# Refining a nanobody against the transcriptional regulator RcsB

The starting design is a nanobody modelled against a target identified as the DNA-binding regulatory protein RcsB, possibly a single domain of it. The nanobody lies against a helical patch and its adjoining loops, using one face of its framework as well as its three variable loops, CDR1, CDR2 and CDR3.

Target sequence: MTNEVIWTKLVLERFVQLANLTEEEEIVIRTLAAGWSRVKQAMELNISISGIDRIISRLRKKYDEVQRLDPILPPRKRSVYGRNPEETRE

Starting nanobody: QVKLEESGGGLVQAGGSLRLSCAASGRSISDFTMGWFRQTPGKERELVAAIRWRDGSTHYADSVKGRFTISRDNAKSTVYLQMNSLKPEDTAVYYCAALDSPNNDLYWGPGTQVTVSS

Backbone model:
Amino acid sequence: MTNEVIWTKLVLERFVQLANLTEEEEIVIRTLAAGWSRVKQAMELNISISGIDRIISRLRKKYDEVQRLDPILPPRKRSVYGRNPEETRE
Amino acid sequence: QVKLEESGGGLVQAGGSLRLSCAASGRSISDFTMGWFRQTPGKERELVAAIRWRDGSTHYADSVKGRFTISRDNAKSTVYLQMNSLKPEDTAVYYCAALDSPNNDLYWGPGTQVTVSS
Repeated sequence: MTNEVIWTKLVLERFVQLANLTEEEEIVIRTLAAGWSRVKQAMELNISISGIDRIISRLRKKYDEVQRLDPILPPRKRSVYGRNPEETRE
Repeated sequence: QVKLEESGGGLVQAGGSLRLSCAASGRSISDFTMGWFRQTPGKERELVAAIRWRDGSTHYADSVKGRFTISRDNAKSTVYLQMNSLKPEDTAVYYCAALDSPNNDLYWGPGTQVTVSS
């Protein structure tokens, strides 16, 4: 999600307001928006890399649900298989 | 700049033990979180254990809880991973990681191979 959304304060707080996030989901998205890598999240939050990936997967779903209903939130950029066209040159 | 040097890897029978060491040099690590990651071919690095340097608090992957212990020696700026009851699934390259948490800077050691034979 770090490279999928430009996390301004407005976007982050709008998402947190609209999506019914668990405490664990909220801390993961807030640290992600602050530029923490998955490694930093794992080492500092006491969450496994696989646990962080699972939480990020849930966050993607929740983001797409609220983004579909709120035109202020930007759409997410896609993964390698649905890559942003700007990344296909590699 | 921080330099990390791992040691203690090798070949061991299932049920055996190894102790990995990672010595840090170059600057103070008092604000760092130190840890061990492991990697098998074709997979991402996986957190094994971490220790916050300042207060000694620890975190472990579920797959190693009760078998592995992370510890530190403040005077030597060295972190250890005691690995007991080793399983073939623990076979991987083990990397020491040093996170300068306030500055979001991450340093890696070159890695040490651990191979657990059945």

Residues are numbered sequentially along each chain, not by an antibody scheme. All structures and outcomes described here are computed predictions, not experimental measurements.

Target Met43 lies among binder residues Thr33, Phe37, Ala97 and Leu99, while target Val39 meets binder Phe37, Leu106 and Trp108. Polar contacts surround this patch. Target Glu44 forms hydrogen bonds with binder Thr33 and Ser101 and a salt bridge with binder Arg52, and the binder's own Glu44 pairs with target Arg38.

Each mutant is made from, and compared with, the best design so far, called the template. All mutations are in the binder.

## 1. Ser101 to Pro

Ser101, in CDR3, hydrogen-bonds to target Glu44 and, through its backbone, to target Lys40. Following this mutation, the binder is predicted to bind the target more weakly, and the template stays.

The mutant cannot be placed reliably on the target. Proline has no hydroxyl and restricts the backbone, so it may disturb both bonds.

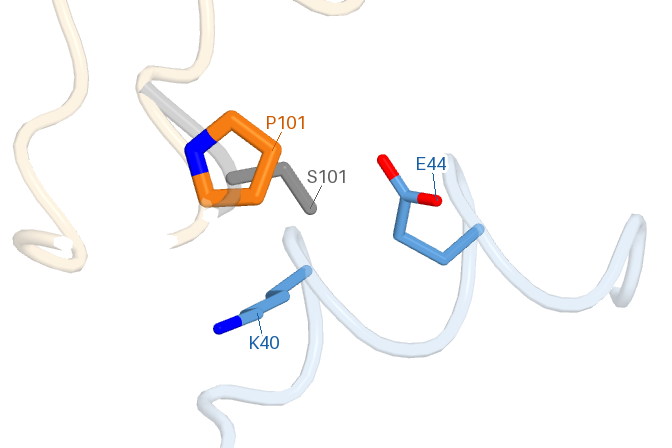
Ser101 to Pro beside target Lys40 and Glu44, with the old side chain in gray, the new one in orange and target residues in blue. Here and below, any dashes link polar atoms that lie close in one sampled model; only those that persist from model to model count as bonds in the text.

## 2. Arg52 to Pro

Arg52, in CDR2, forms the salt bridge with target Glu44. With proline here, the predicted affinity stays about where it was, and the mutation is not kept.

Pro52 makes no lasting contact with the target. The salt bridge therefore seems to contribute little, as is common for ion pairs that compete with water.

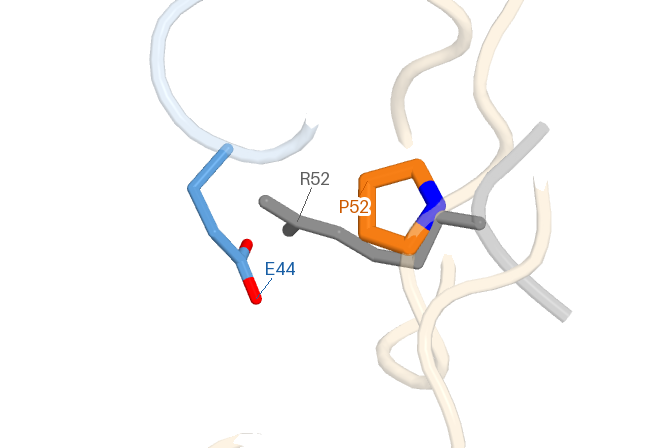
Arg52 to Pro beside target Glu44.

## 3. Met34 to Val, Ser101 to Gly, Asn103 to Tyr, Asp105 to Glu

Met34, in CDR1, only grazes target Met43. In CDR3, Ser101 bonds to target Lys40 and Glu44, while Asn103 and Asp105 have no regular partner. This variant loses a great deal of predicted affinity and is discarded.

No dependable binding geometry emerges. Glycine may loosen the loop, but the four effects cannot be separated.

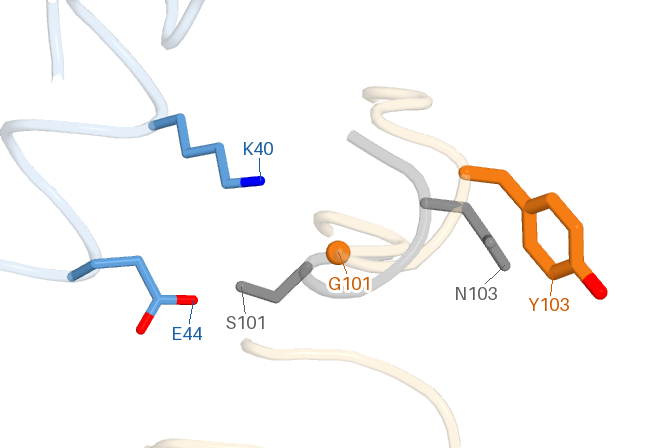
Ser101 to Gly and Asn103 to Tyr, with target Lys40 and Glu44.

## 4. Met34 to Val, Ala50 to Leu, Asn104 to Ser, Leu106 to Val

Met34 and the CDR2 residue Ala50 scarcely reach target Met43. In CDR3, Asn104 hydrogen-bonds to the backbone of target Gly35, and Leu106 rests on target Val39. Following these mutations, the binder is predicted to bind more strongly, and it becomes the template.

Leu50 now packs against target Met43, and Ser104 touches and hydrogen-bonds to target Lys40. Both valines keep their predecessors' contacts. Binder Glu46, in the framework, gains bonds to the backbone of target Ile49 and Ser50, although Thr33 loses its contacts and Phe37 leaves target Val39. Fuller packing around the methionine is a plausible cause, but no single mutation can be credited.

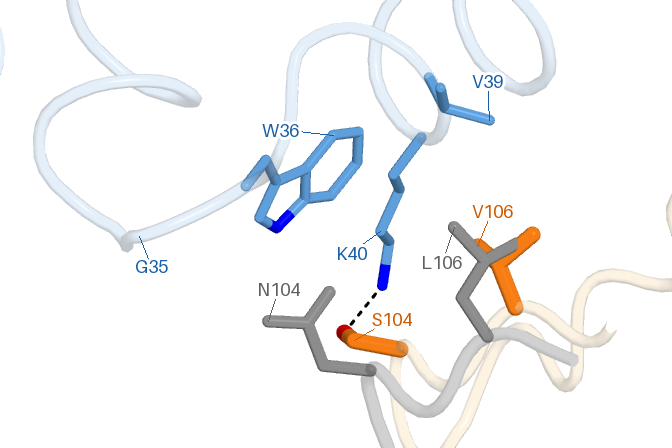
Asn104 to Ser and Leu106 to Val, with target Gly35, Trp36, Val39 and Lys40.

## 5. Leu50 to Ala, Ser101 to Arg, Asn103 to Ser, Ser104 to Gly

Leu50 lies against target Met43, Ser101 bonds to target Lys40 and Glu44, and Ser104 engages the same lysine. Asn103 has no settled contact. With these mutations, the computed affinity falls, and the template is unchanged.

Arg101 forms a salt bridge with target Glu44, and Thr33 regains its contacts. However, Ala50 and Gly104 hardly reach their partners, and Glu46 and Arg52 lose bonds to the target backbone. The new ion pair apparently cannot offset these losses.

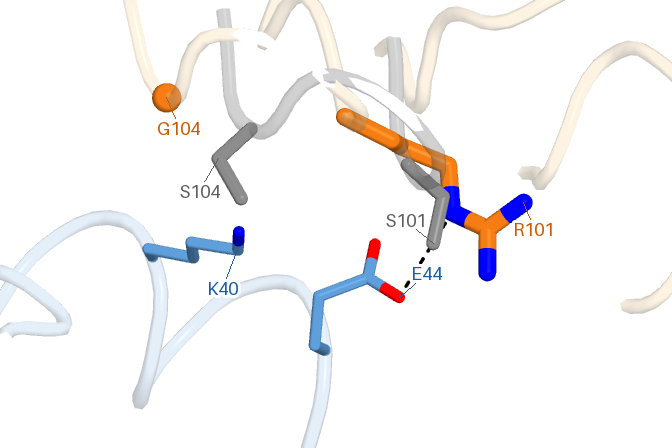
Ser101 to Arg and Ser104 to Gly, with target Lys40 and Glu44.

## 6. Leu50 to Phe, Arg52 to Ile, His59 to Lys, Ser101 to Thr

In CDR2, Leu50 contacts target Met43, Arg52 bonds to target Met43, Glu44 and Asn46, and His59 rests on that asparagine. Ser101 bonds to target Lys40 and Glu44. This variant loses much of its predicted affinity and is set aside.

Its position on the target is uncertain. Isoleucine cannot supply arginine's side-chain hydrogen bonds, and phenylalanine may crowd the methionine, though any of the four mutations could contribute.

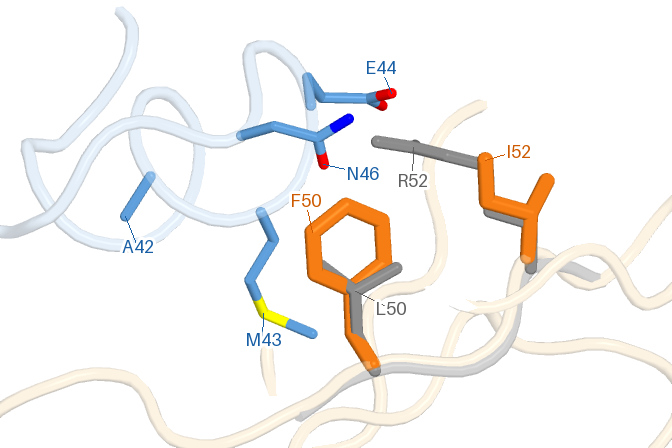
Arg52 to Ile and Leu50 to Phe, overlaid on the template's pose, with target Ala42, Met43, Glu44 and Asn46.

## 7. Val34 to Asp, Leu99 to Val, Ser101 to Tyr, Ser104 to Gly

Val34 grazes target Met43, and Leu99, in CDR3, spans target Lys40, Met43 and Glu44. Both serines bond to the lysine, and Ser101 also to the glutamate. Following these mutations, the binder is expected to bind far more weakly, so the template stands.

There is no reliable complex to inspect. Position 34 usually faces the nanobody's core, where a charge is costly, and a shorter residue at 99 may weaken the packing.

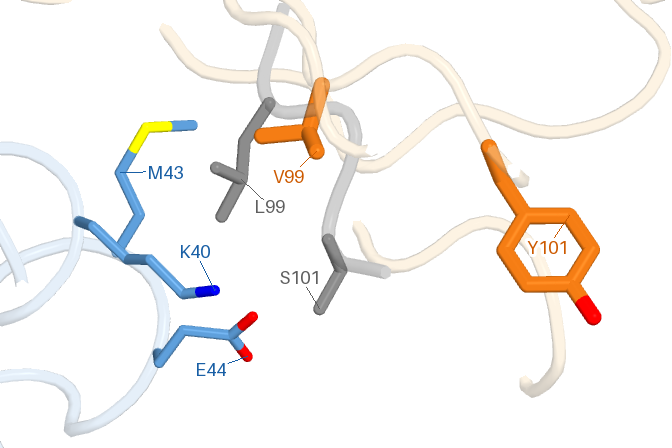
Ser101 to Tyr and Leu99 to Val, overlaid on the template's pose, with target Lys40, Met43 and Glu44.

## 8. Asp31 to Thr

Asp31, in CDR1, has no consistent contact with the target. With threonine here, the predicted affinity rises, and this mutant becomes the template.

Thr31 has no partner either. Elsewhere, Thr33, Phe37 and Leu47 gain packing against target Met43, Val39 and Ala42, respectively, while Arg52 loses its salt bridge and Ser101 its backbone bond. Removing the charge may reseat the binder indirectly, but the contacts do not show how.

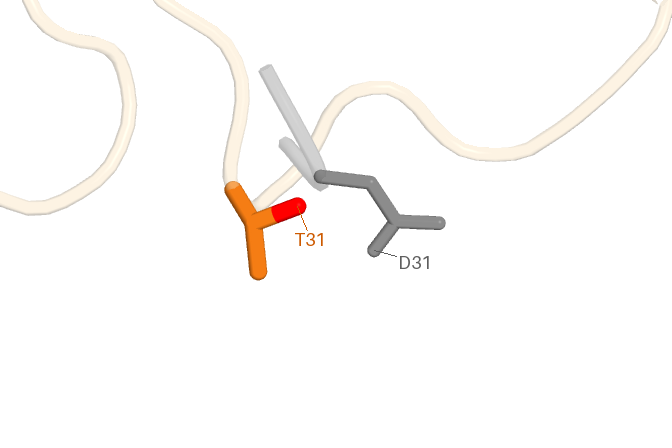
Asp31 to Thr, with no target residue near enough to be drawn.

## 9. Val106 to Asp

Val106 sits against target Val39 and Lys40. The Asp106 variant suffers a large loss of predicted affinity and is not kept.

The mutant finds no well-defined placement. Although aspartate could in principle pair with the lysine, pressing a charge against target Val39 probably costs more in lost hydration than such a pair would return.

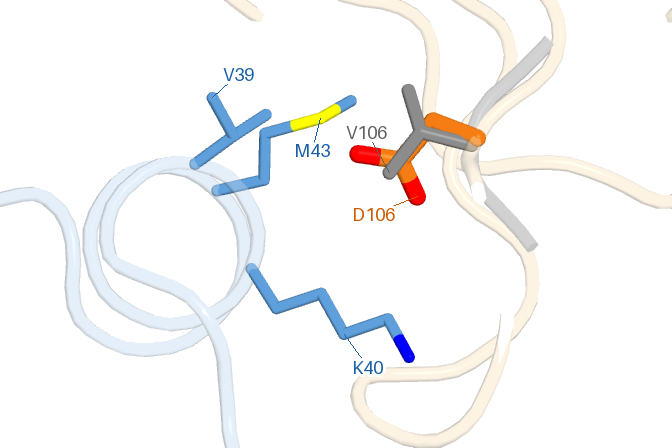
Val106 to Asp, overlaid on the template's pose, with target Val39, Lys40 and Met43.

## 10. Pro102 to Thr

Pro102, in CDR3, touches target Trp36 and Glu44, and its backbone bonds to target Lys40. Following this mutation, the binder is predicted to bind about as strongly as before, and the template keeps proline.

Thr102 holds no lasting contact, and some framework contacts lapse. However, Ser101 now bonds to target Glu44 and the Asn103 backbone to target Lys40, so the neighbors seem to compensate.

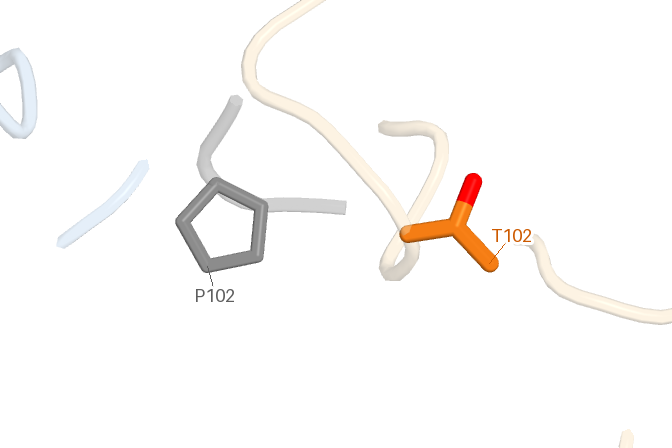
Pro102 to Thr, with the template overlaid on the mutant's pose and no target residue near enough to be drawn.

## 11. Ser104 to Lys

Ser104 bonds through its backbone to target Lys40. With lysine here, the computed affinity falls sharply, and serine stays.

No trustworthy complex results. A long, positively charged side chain may both crowd this spot and repel the target's lysine.

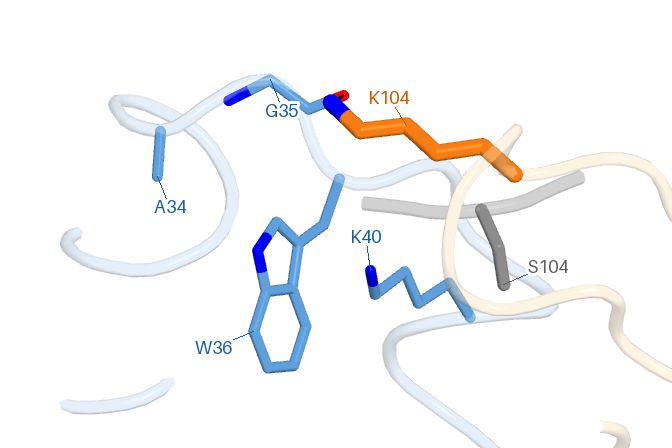
Ser104 to Lys, with target Ala34, Gly35, Trp36 and Lys40.

## 12. Gly35 to Ser, Ala97 to Leu, Pro102 to Gln, Ser104 to Ala

Binder Gly35, in CDR1, brushes target Met43, and Ala97, in CDR3, packs against it. Pro102 touches target Trp36 and Glu44 and, like Ser104, makes a backbone bond to target Lys40. This variant loses heavily in predicted affinity and is dropped.

Its contacts cannot be assigned. Larger residues at 35 and 97 may take up space that the methionine needs, but neither is tested alone.

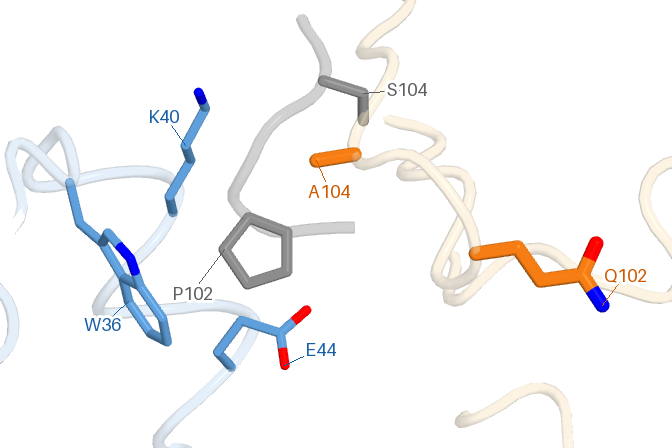
Pro102 to Gln and Ser104 to Ala, overlaid on the template's pose, with target Trp36, Lys40 and Glu44.

## 13. Thr33 to Ser, Ser101 to Asp, Pro102 to Tyr, Ser104 to Asn

Thr33 rests on target Met43, and Ser101 has no regular partner in this template. Pro102 and Ser104 bond to target Lys40, with the proline also touching target Trp36 and Glu44. Following these mutations, the binder is predicted to bind far more weakly, and none is kept.

The binding geometry is unresolved. Possible causes include repulsion between Asp101 and target Glu44, and a loop reshaped by the bulky tyrosine.

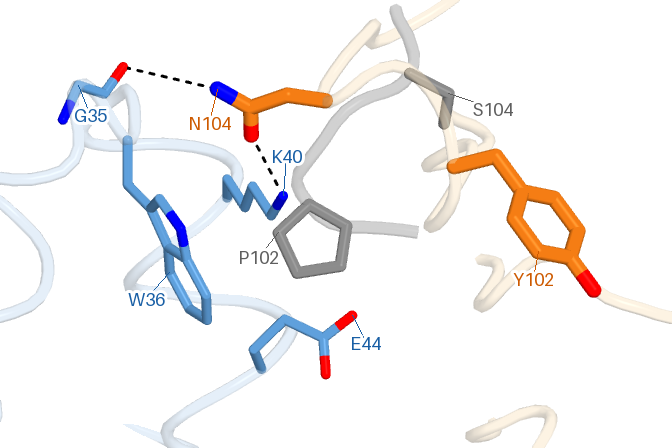
Ser104 to Asn and Pro102 to Tyr, with target Gly35, Trp36, Lys40 and Glu44.

## 14. Leu50 to Phe

Leu50 packs against target Met43. With phenylalanine as the only change, the predicted affinity falls steeply, and leucine remains.

The mutant has no clear seat on the target. Both residues are hydrophobic, so the likely problem is shape: a broad, rigid ring may not fit where leucine does. This mutation could also account for the loss in mutant 6.

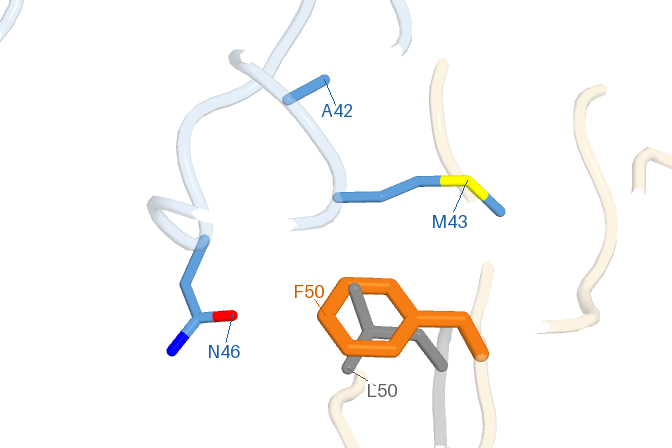
Leu50 to Phe, with target Ala42, Met43 and Asn46.

## 15. Ala97 to Tyr, Leu99 to Ile, Pro102 to Val, Ser104 to Tyr

Ala97 contacts target Met43, and Leu99 spans target Lys40, Met43 and Glu44. Pro102 meets target Trp36 and Glu44 and joins Ser104 in bonding to the lysine. This variant loses much of its computed affinity, leaving the template in place.

No reliable arrangement is found. Tyrosines in place of small residues may overfill the interface, although the individual effects are unknown.

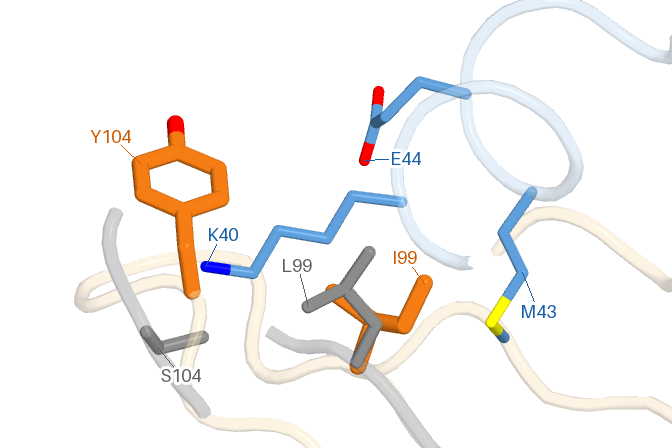
Ser104 to Tyr and Leu99 to Ile, overlaid on the template's pose, with target Lys40, Met43 and Glu44.

## 16. Leu50 to Ala, Asn103 to Tyr, Ser104 to Asn, Val106 to Leu

Leu50 lies against target Met43. Asn103 grazes target Lys40, Ser104 bonds to it, and Val106 touches both it and target Val39. Following these mutations, the binder is expected to bind much more weakly, and the mutant is discarded.

Ala50 scarcely reaches the methionine, and Tyr103 finds no partner. Asn104 bonds to target Gly35 and Lys40, while Leu106 keeps only target Val39. Contacts elsewhere shift both ways. Three of the mutations reverse changes from mutant 4 and may undo its gain, but the tyrosine could also be responsible.

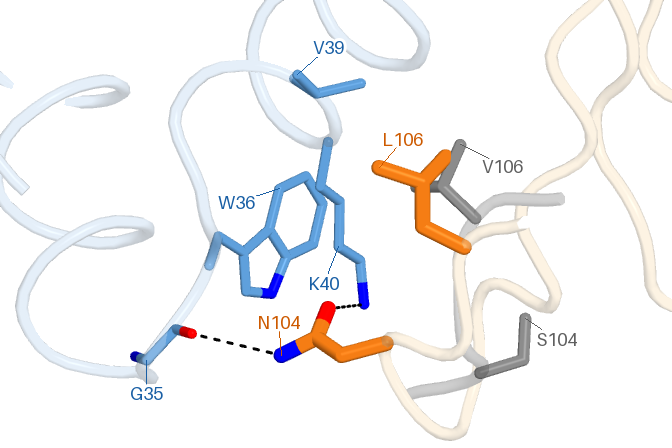
Ser104 to Asn and Val106 to Leu, with target Gly35, Trp36, Val39 and Lys40.

## 17. Asn103 to Phe

Asn103 makes only glancing contact with target Lys40. The Phe103 variant loses a great deal of predicted affinity and is not adopted.

It cannot be positioned with confidence, and so slight a contact does not explain the loss. Asparagine may support a loop shape that aromatic residues disfavor, which would also fit the Tyr103 mutants, 3 and 16.

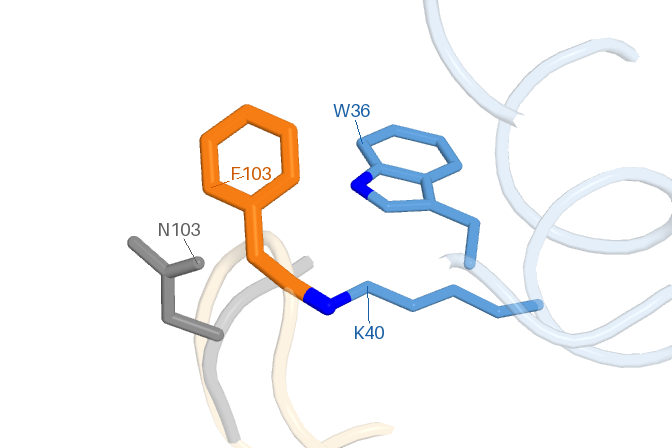
Asn103 to Phe, with target Trp36 and Lys40.

## 18. Ser104 to Gly

Ser104 holds target Lys40 by a backbone hydrogen bond. With glycine here, the predicted affinity stays roughly where it was, and the template keeps serine.

Gly104 only brushes the lysine and some other contacts lapse, but Ser101 regains its bonds to target Lys40 and Glu44. The hydroxyl at 104 thus appears dispensable, perhaps because the loop can reach the lysine another way.

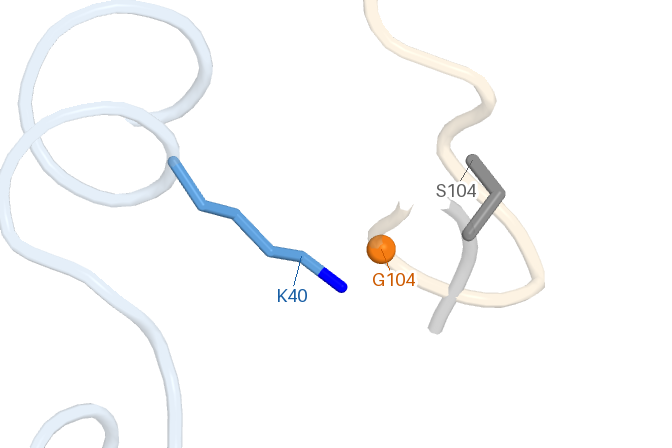
Ser104 to Gly beside target Lys40.

## 19. Thr33 to Ile

Thr33, in CDR1, rests on target Met43. Following this mutation, the binder is predicted to bind more strongly, and it becomes the template.

Ile33 packs against both target Met43 and Glu44, although Leu47 loses contact with target Ala42. Isoleucine is branched like threonine but larger and nonpolar, so it probably extends the hydrophobic cover over the methionine.

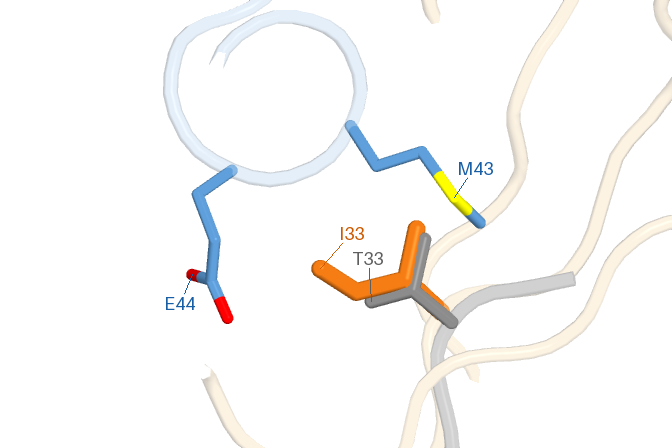
Thr33 to Ile, with target Met43 and Glu44.

## The final design

Mutant 19 is the best design overall, with a confidently modelled interface and far stronger predicted binding than the start. It carries Met34 to Val, Ala50 to Leu, Asn104 to Ser and Leu106 to Val from mutant 4, Asp31 to Thr from mutant 8, and Thr33 to Ile.

Final nanobody: QVKLEESGGGLVQAGGSLRLSCAASGRSISTFIVGWFRQTPGKERELVALIRWRDGSTHYADSVKGRFTISRDNAKSTVYLQMNSLKPEDTAVYYCAALDSPNSDVYWGPGTQVTVSS

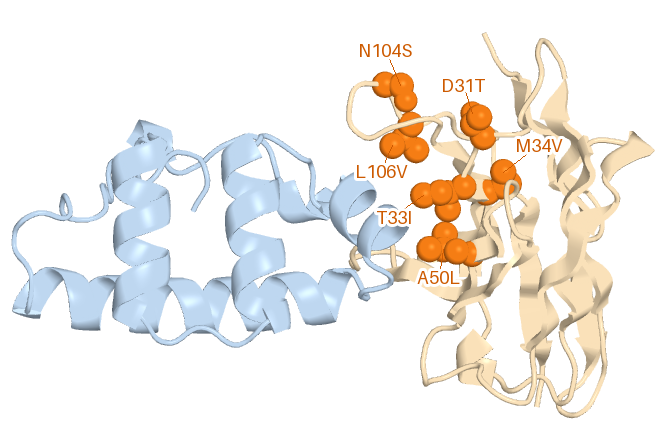
The final complex, with the target in pale blue, the binder in pale orange and the side chains that differ from the start as orange spheres.

## What this target wants from a binder

The predictions favor closely fitted hydrophobic packing around target Met43 and Val39. Binder Ile33, Phe37, Leu50, Ala97 and Leu99 surround the methionine, while Phe37, Val106 and Trp108 cover the valine. Single mutations favor isoleucine over threonine at 33, leucine over phenylalanine at 50, and valine over aspartate at 106. Support for a small residue at 97 and leucine at 99 comes only from combined mutations.

Around this core, the favored design uses hydrogen bonds. Binder Glu46 reaches target Ile49 and Ser50, Arg52 and His59 engage target Asn46, and the backbone at 102 and 104 holds target Lys40. Salt bridges to target Glu44 seem to add little. Position 102 accepts proline or threonine, 104 accepts serine or glycine, and 31 does better with threonine than aspartate despite making no steady contact.

The predictions argue against an aromatic ring at 50 or 103, proline at 101, lysine at 104 and a negative charge at 106.